The target was the DUF2071 domain-containing protein from Candidatus Poseidoniales.

Target sequence: MSRFKIEQWSEICPFFISFFSTIKGEVVQDENQISFSSHPDSVDTSIQLFRDGTFGATMPLHGIESKVAEVHFQTELHCITFTGEKIQYTYRIPPQLIPHGGI

Starting nanobody binder, numbered sequentially along the chain: QVQLQESGGGLVQAGGSLRLSCAASGRTFSTRLMGWFRQAPGKEREFVAAIRWSDGSTYDADSVKGRFAISRDNAKNTVYLQMNSLKPEDTAVYYCAASQFAYGMPGSRYYLYWGQGTQVTVSS

The two are predicted to dock like this:
Amino acid sequence: MSRFKIEQWSEICPFFISFFSTIKGEVVQDENQISFSSHPDSVDTSIQLFRDGTFGATMPLHGIESKVAEVHFQTELHCITFTGEKIQYTYRIPPQLIPHGGI
Amino acid sequence: QVQLQESGGGLVQAGGSLRLSCAASGRTFSTRLMGWFRQAPGKEREFVAAIRWSDGSTYDADSVKGRFAISRDNAKNTVYLQMNSLKPEDTAVYYCAASQFAYGMPGSRYYLYWGQGTQVTVSS
Repeated sequence: MSRFKIEQWSEICPFFISFFSTIKGEVVQDENQISFSSHPDSVDTSIQLFRDGTFGATMPLHGIESKVAEVHFQTELHCITFTGEKIQYTYRIPPQLIPHGGI
Repeated sequence: QVQLQESGGGLVQAGGSLRLSCAASGRTFSTRLMGWFRQAPGKEREFVAAIRWSDGSTYDADSVKGRFAISRDNAKNTVYLQMNSLKPEDTAVYYCAASQFAYGMPGSRYYLYWGQGTQVTVSS
């Protein structure tokens, strides 16, 4: 299962960690949030997801803040799709952060 | 992790000035925004000012605009809050905070790391 309602927080967090486990950067988890941040010597990006569905993402050319009800991990596509009442946003991992993507 | 240490708080008369410092240490590479929040007794913590680390862009709350200025020293991993024309209403504990999120002026929940706070007291 790779599609979760935000209420499935205990299932989201392990999947988030696994999804980013091969991606260059760091995951930080607290009681109410989980986030990924790239290292400063690579492309600049971060994403932060909260237990209540609030999220923020920073990409080189844009940023977003919103609230979502569903998270869909698409591991083979290297992206996560967030869906709320009036928003659908796909966080795409920059290729430079993927171990094979730099070649 | 990132550790933040505030300094420079104290007692000052209304109309006076004070400069707060916040030194960052540890794994600071993920920090994209550093800022100041304050909390008066019985009130919610409120945003004061922030600076984006990459380009030095600053953001100020309306309540302090023109009186406070945030700045940075990249070599020391330190941010400063210059507070001028202080008012009794500025009395609060001032907290340094750091965020991985660099877009706009995010709310306090987007700041993962916090200092322990420094007291600023402005007397009439």

All structures and effects on binding were computed with a model, not measured.

Design 1 changed the binder's phenylalanine 29 to tyrosine and leucine 112 to threonine, and it ranked worse than the starting nanobody. Phe29, in CDR1, had rested against the target's Glu26, His39 and Pro40, and Leu112, in CDR3, against target Gln33. Both edits added polarity, but the modelled complex was too uncertain to show new contacts or assign blame.

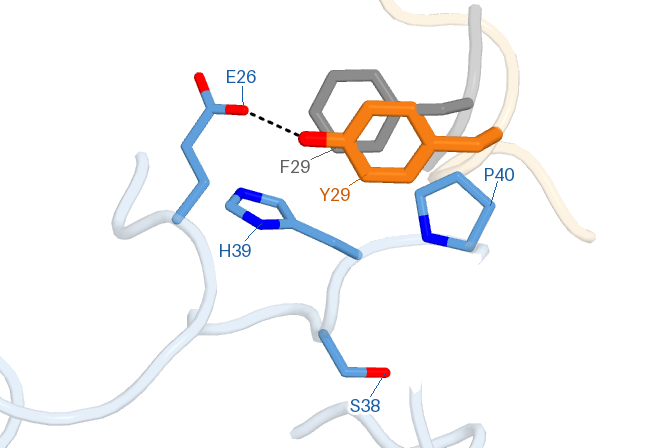
Phenylalanine 29 to tyrosine near target Glu26, His39 and Pro40, with the old side chain gray, the new one orange and target residues blue. Only one of the repeated predictions is pictured each time, with dashes for its possible hydrogen bonds; the text goes by what most predictions agree on, which may be fewer bonds.

Design 2 changed glutamine 100 to asparagine and tyrosine 103 to leucine, both in CDR3, and scored above the starting nanobody. Gln100 had hydrogen-bonded to target Ser35 and, through its backbone, to Ser46, whereas the shorter Asn100 only grazed the target. Leu103 lay against target Thr58 and Glu65, where the tyrosine had met His62 and Gly63. The binder's Arg32 and Phe101 also changed partners, so the gain may have reflected a broader resettling. Neither edit could be credited alone, and both were carried forward in the running best.

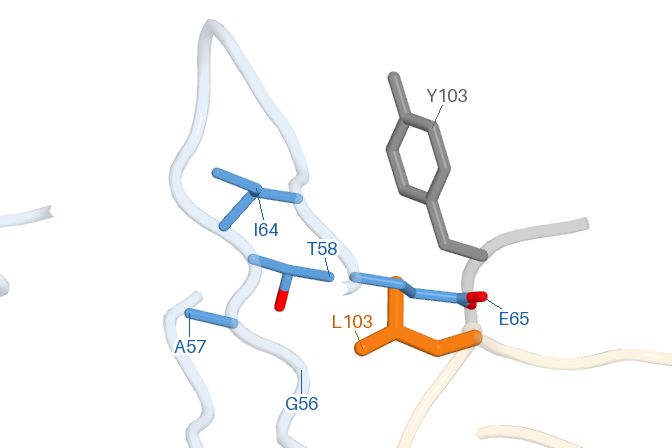
Tyrosine 103 to leucine near target Thr58, Ile64 and Glu65, with the old binder superimposed on the new pose.

Design 3 changed asparagine 100 to arginine and was predicted to destabilize the complex. A long, charged side chain replaced one that had sat lightly beside target Glu26, Val28, Ser37 and Ser46. It may have been hard to accommodate, but no reliable binding geometry emerged to confirm this.

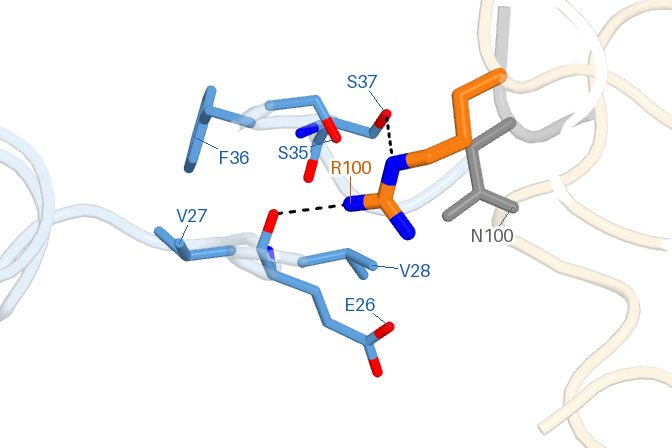
Asparagine 100 to arginine near target Glu26, Val28, Ser35 and Ser37.

In design 4, the edit was tyrosine 110 to tryptophan in CDR3, and predicted affinity was much higher. The tyrosine had packed only against target Phe50. The tryptophan kept that contact and spread across Gln48, Thr54, Phe55, Gly56 and Glu65, while the binder's Arg109 gained a hydrogen bond to target Thr54. The larger ring probably covered a stretch of strand surface that tyrosine had left exposed. This design became the running best.

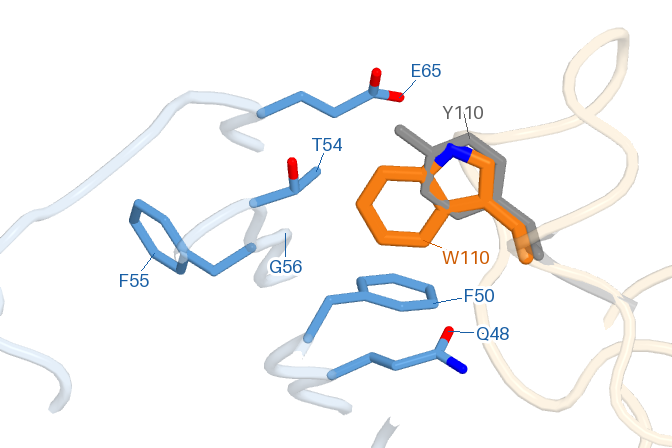
Tyrosine 110 to tryptophan beside target Gln48, Phe50, Thr54, Phe55, Gly56 and Glu65.

Design 5 combined asparagine 100 to histidine with leucine 103 to asparagine and scored far below the running best. His100 packed against target Val28 and Ser37 and hydrogen-bonded to the latter. Asn103, however, kept little of the leucine's packing against target Thr58, Gly63 and Glu65. The binder also lost the hydrogen bond from its Ser30 to target Glu26 and the contact of its Leu112 with target Val28. Either lost nonpolar packing at 103 or added bulk at 100 could have been responsible.

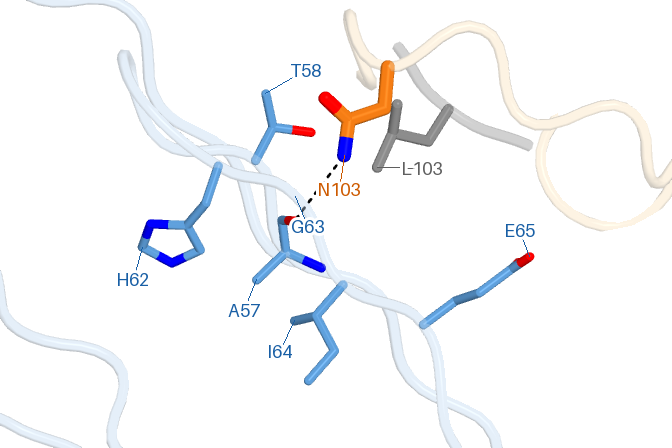
Leucine 103 to asparagine near target Thr58, Gly63 and Glu65.

Design 6 changed phenylalanine 29 to histidine and serine 30 to glutamate in CDR1, and was expected to reduce affinity sharply. His29 still touched target Pro40 but no longer His39. Glu30 hydrogen-bonded to target His39, yet it placed a negative charge beside target Glu26, the serine's former hydrogen-bond partner. Repulsion was a plausible cause, although the edits were not tested apart.

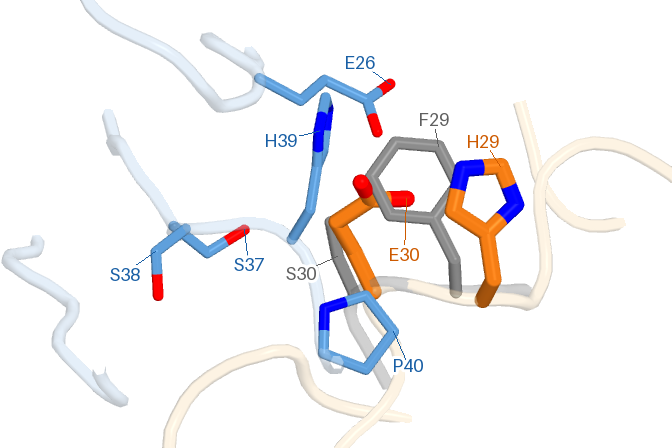
Serine 30 to glutamate and phenylalanine 29 to histidine near target Glu26, His39 and Pro40.

Design 7 repeated asparagine 100 to arginine, now with Trp110 present, and ranked far worse than the running best. Unlike the loosely engaged asparagine, Arg100 packed against target Val28 and Ser37 and formed hydrogen bonds with Ser37, Ser46 and the backbone of Glu26. As in the histidine design, the bond from binder Ser30 to target Glu26 disappeared. A large residue here may have disturbed the neighboring CDR1 contact, and its extra contacts did not compensate.

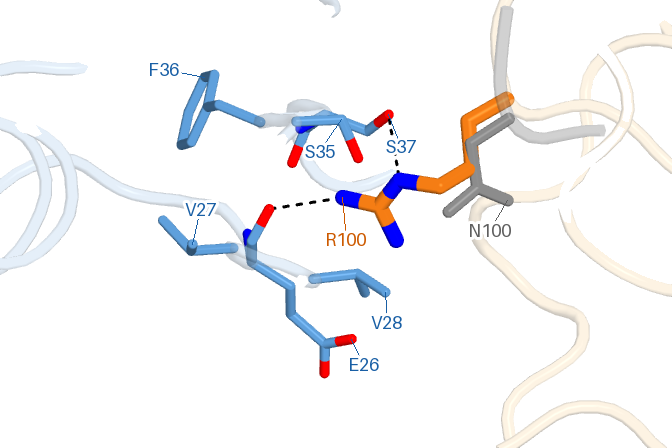
Asparagine 100 to arginine beside target Glu26, Val28 and Ser37.

Design 8 changed tryptophan 110 to asparagine, and predicted affinity was much lower. The broad contact with the target's strands shrank to a slight touch on Gln48 and Phe50. Small gains at the binder's Asn100 and Phe101 apparently could not replace the surface that the ring had buried.

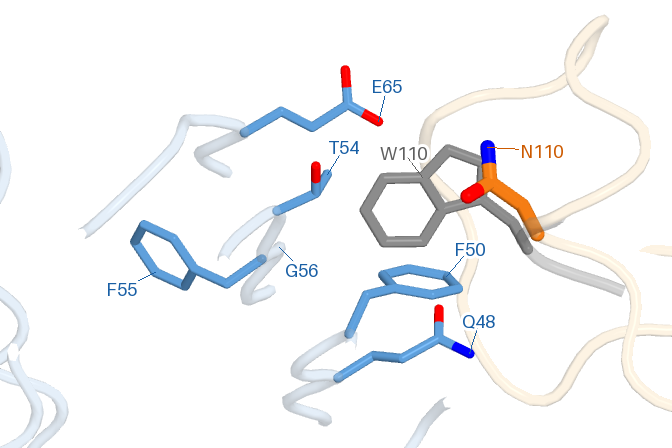
Tryptophan 110 to asparagine near target Gln48, Phe50 and Gly56.

Design 9 paired leucine 103 to proline with leucine 112 to lysine and was predicted to destabilize the complex strongly. Leu103 had packed against target Thr58, Gly63 and Glu65, and Leu112 against target Val28 and Gln33. Proline restricts a loop's backbone, and lysine would bring charge to a partly nonpolar contact. The model could not place the binder reliably, so both explanations remained conjecture.

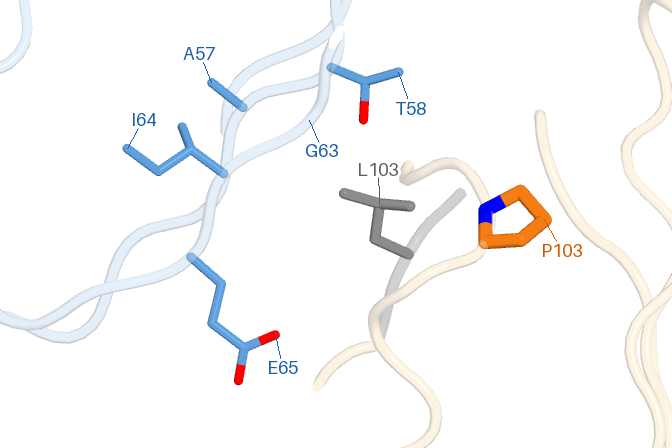
Leucine 103 to proline near target Thr58, Gly63 and Glu65.

With tryptophan 110 to serine, design 10 scored far below the running best. Like asparagine, serine only brushed target Gln48 and Phe50 and left the rest of the tryptophan's footprint vacant. Taken together, the tyrosine, asparagine and serine variants suggested that this site rewarded a large aromatic surface.

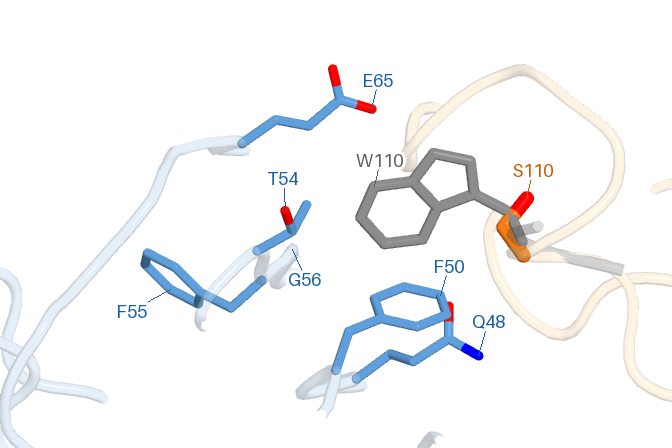
Tryptophan 110 to serine near target Gln48, Phe50 and Thr54.

Design 11 changed arginine 109 to glycine in CDR3 and was expected to reduce affinity greatly. The arginine had packed against target Phe50, formed a salt bridge with Asp52 and hydrogen-bonded to Thr54. Glycine made only faint contact with target Gln48 and Phe50. The loss probably reflected the removal of both a complementary charge and a long packing surface, perhaps with added loop flexibility.

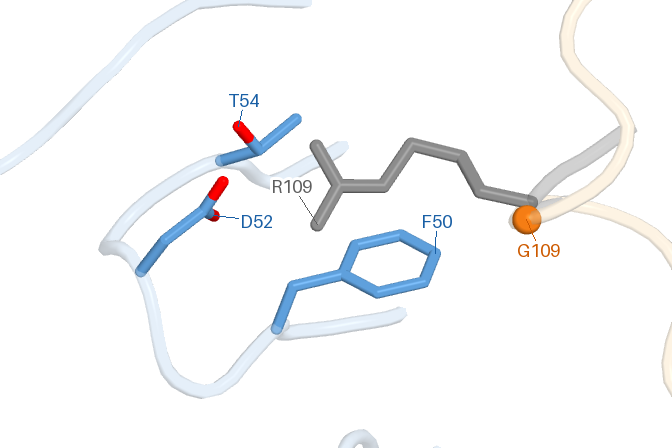
Arginine 109 to glycine near target Phe50, Asp52 and Thr54.

Design 12, serine 30 to threonine, ranked about level with the running best. Thr30 traded the hydrogen bond to target Glu26 for packing against Glu26 and Ser37. That bond therefore seemed replaceable, and its loss alone was unlikely to explain the results at position 100. Serine was retained.

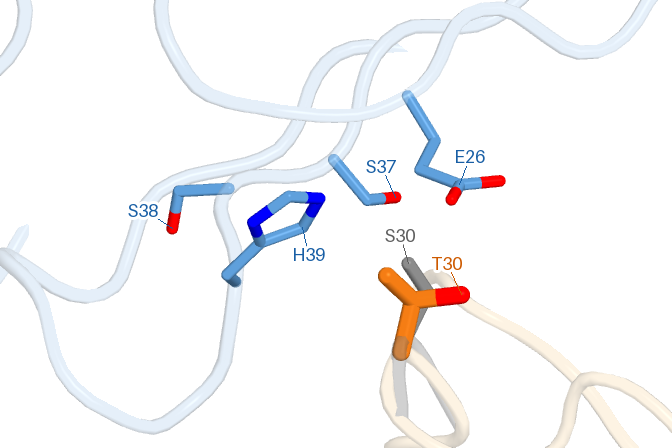
Serine 30 to threonine near target Glu26 and Ser37.

Design 13 changed phenylalanine 101 to isoleucine in CDR3 and was predicted to stabilize the complex. Ile101 kept the ring's contacts with target Gly56, Ala57 and Thr58, gave up Glu65, and reached Ser46, Ile47 and Gln48. The binder's Asn100 gained a backbone hydrogen bond to target Ser46, although its Leu103 lost contact with target Gly63. A compact, branched side chain apparently fitted between these target strands better than a flat ring. The edit was carried forward into the new running best.

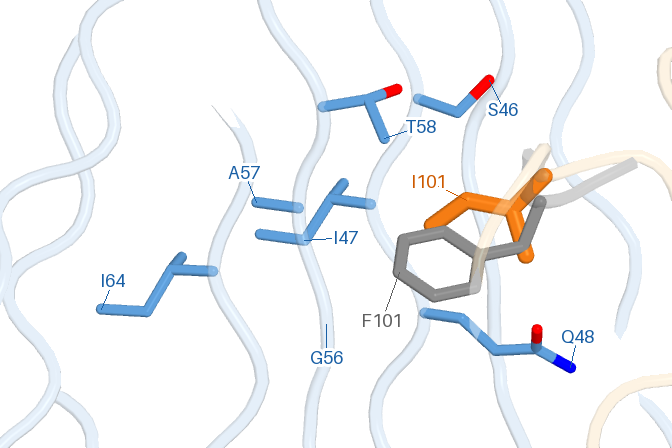
Phenylalanine 101 to isoleucine among target Ser46, Ile47, Gln48, Gly56, Ala57 and Thr58.

Design 14 changed glycine 104 to glutamate in CDR3, and predicted affinity was essentially unchanged. The glycine backbone had hydrogen-bonded to target Glu65, whereas Glu104 made no persistent contact, and binder Leu103 lost its contact with target Thr58. The contacts did not explain why these losses cost so little. Glycine was kept.

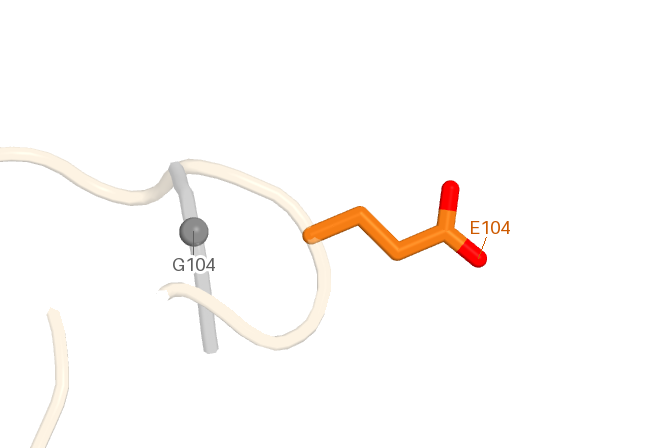
Glycine 104 to glutamate, with the old binder superimposed on the new pose and no target residue close enough to be drawn.

Design 15 changed isoleucine 101 to threonine and glycine 104 to tyrosine, and it ranked far worse than the running best. Thr101 still touched target Ser46 and Gln48 and hydrogen-bonded to Gln48, but no longer packed against Ile47 or Gly56 through Thr58. Tyr104 only skimmed target Glu65, without the glycine's backbone bond. Hydrogen bonds from binder Asn100 to target Ser46 and from binder Arg109 to target Thr54 were also lost. Since position 104 had tolerated glutamate, reduced packing at 101 was a reasonable suspect, but the bulky tyrosine could not be excluded.

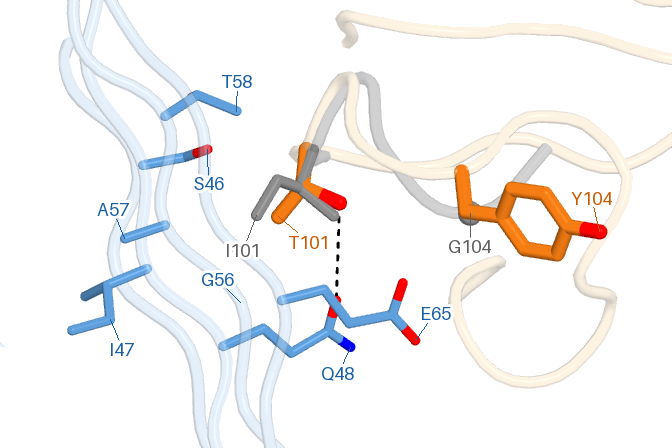
Isoleucine 101 to threonine and glycine 104 to tyrosine near target Ser46, Gln48, Thr58 and Glu65.

Design 16 combined arginine 27 to proline in CDR1 with leucine 103 to lysine, and predicted affinity was much lower. Pro27 had no lasting contact in place of the arginine's salt bridge to target Glu26. Lys103 touched target Glu65 without forming a salt bridge and lost the leucine's packing against Gly56, Ala57 and Thr58. Binder Ile101 also withdrew from target Ala57 and Thr58. Both the lost charge pair and the reduced packing may have contributed.

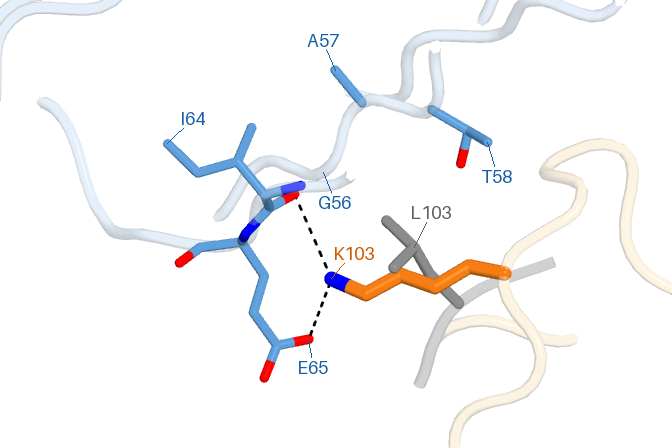
Leucine 103 to lysine near target Gly56, Ala57, Thr58 and Glu65.

The best design overall was design 13, which ranked far better than the starting nanobody and had a confidently predicted interface. It carried glutamine 100 to asparagine, phenylalanine 101 to isoleucine, tyrosine 103 to leucine and tyrosine 110 to tryptophan.

Final sequence: QVQLQESGGGLVQAGGSLRLSCAASGRTFSTRLMGWFRQAPGKEREFVAAIRWSDGSTYDADSVKGRFAISRDNAKNTVYLQMNSLKPEDTAVYYCAASNIALGMPGSRWYLYWGQGTQVTVSS

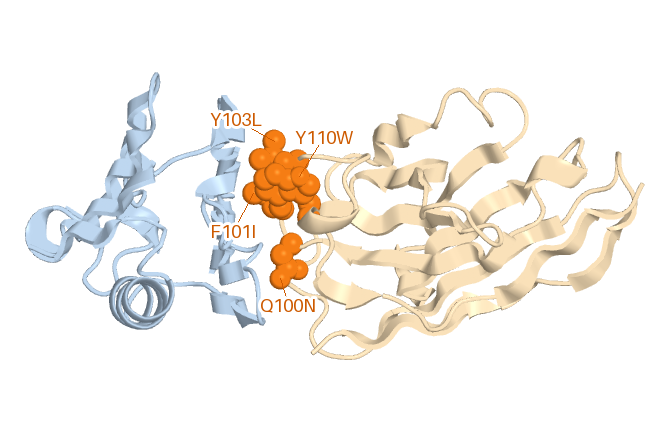
The whole final complex, with the target pale blue, the binder pale orange and side chains that differ from the start shown as orange spheres.

The predictions favored a binder whose CDR3 covered the target's strands with well-fitted side chains. The clearest preferences were tryptophan at binder position 110, over target Phe50 and its neighbors; arginine at 109, paired with target Asp52; and isoleucine at 101, between target Ser46 to Gln48 and Gly56 to Thr58. The compact Asn100 was preferred to arginine. Leucines at 103 and 112 supplied further packing, although they were only ever edited alongside other positions. In CDR1, the best design kept Arg27 and Arg32 against the target's acidic Glu26 and Asp44, Phe29 against target Pro40, and a small, neutral residue at 30.

The predictions argued against small residues at binder positions 109 and 110 and a long, charged one at 100. With less certainty, they also disfavored polar or proline replacements for the nonpolar packing residues, and a negative charge beside target Glu26.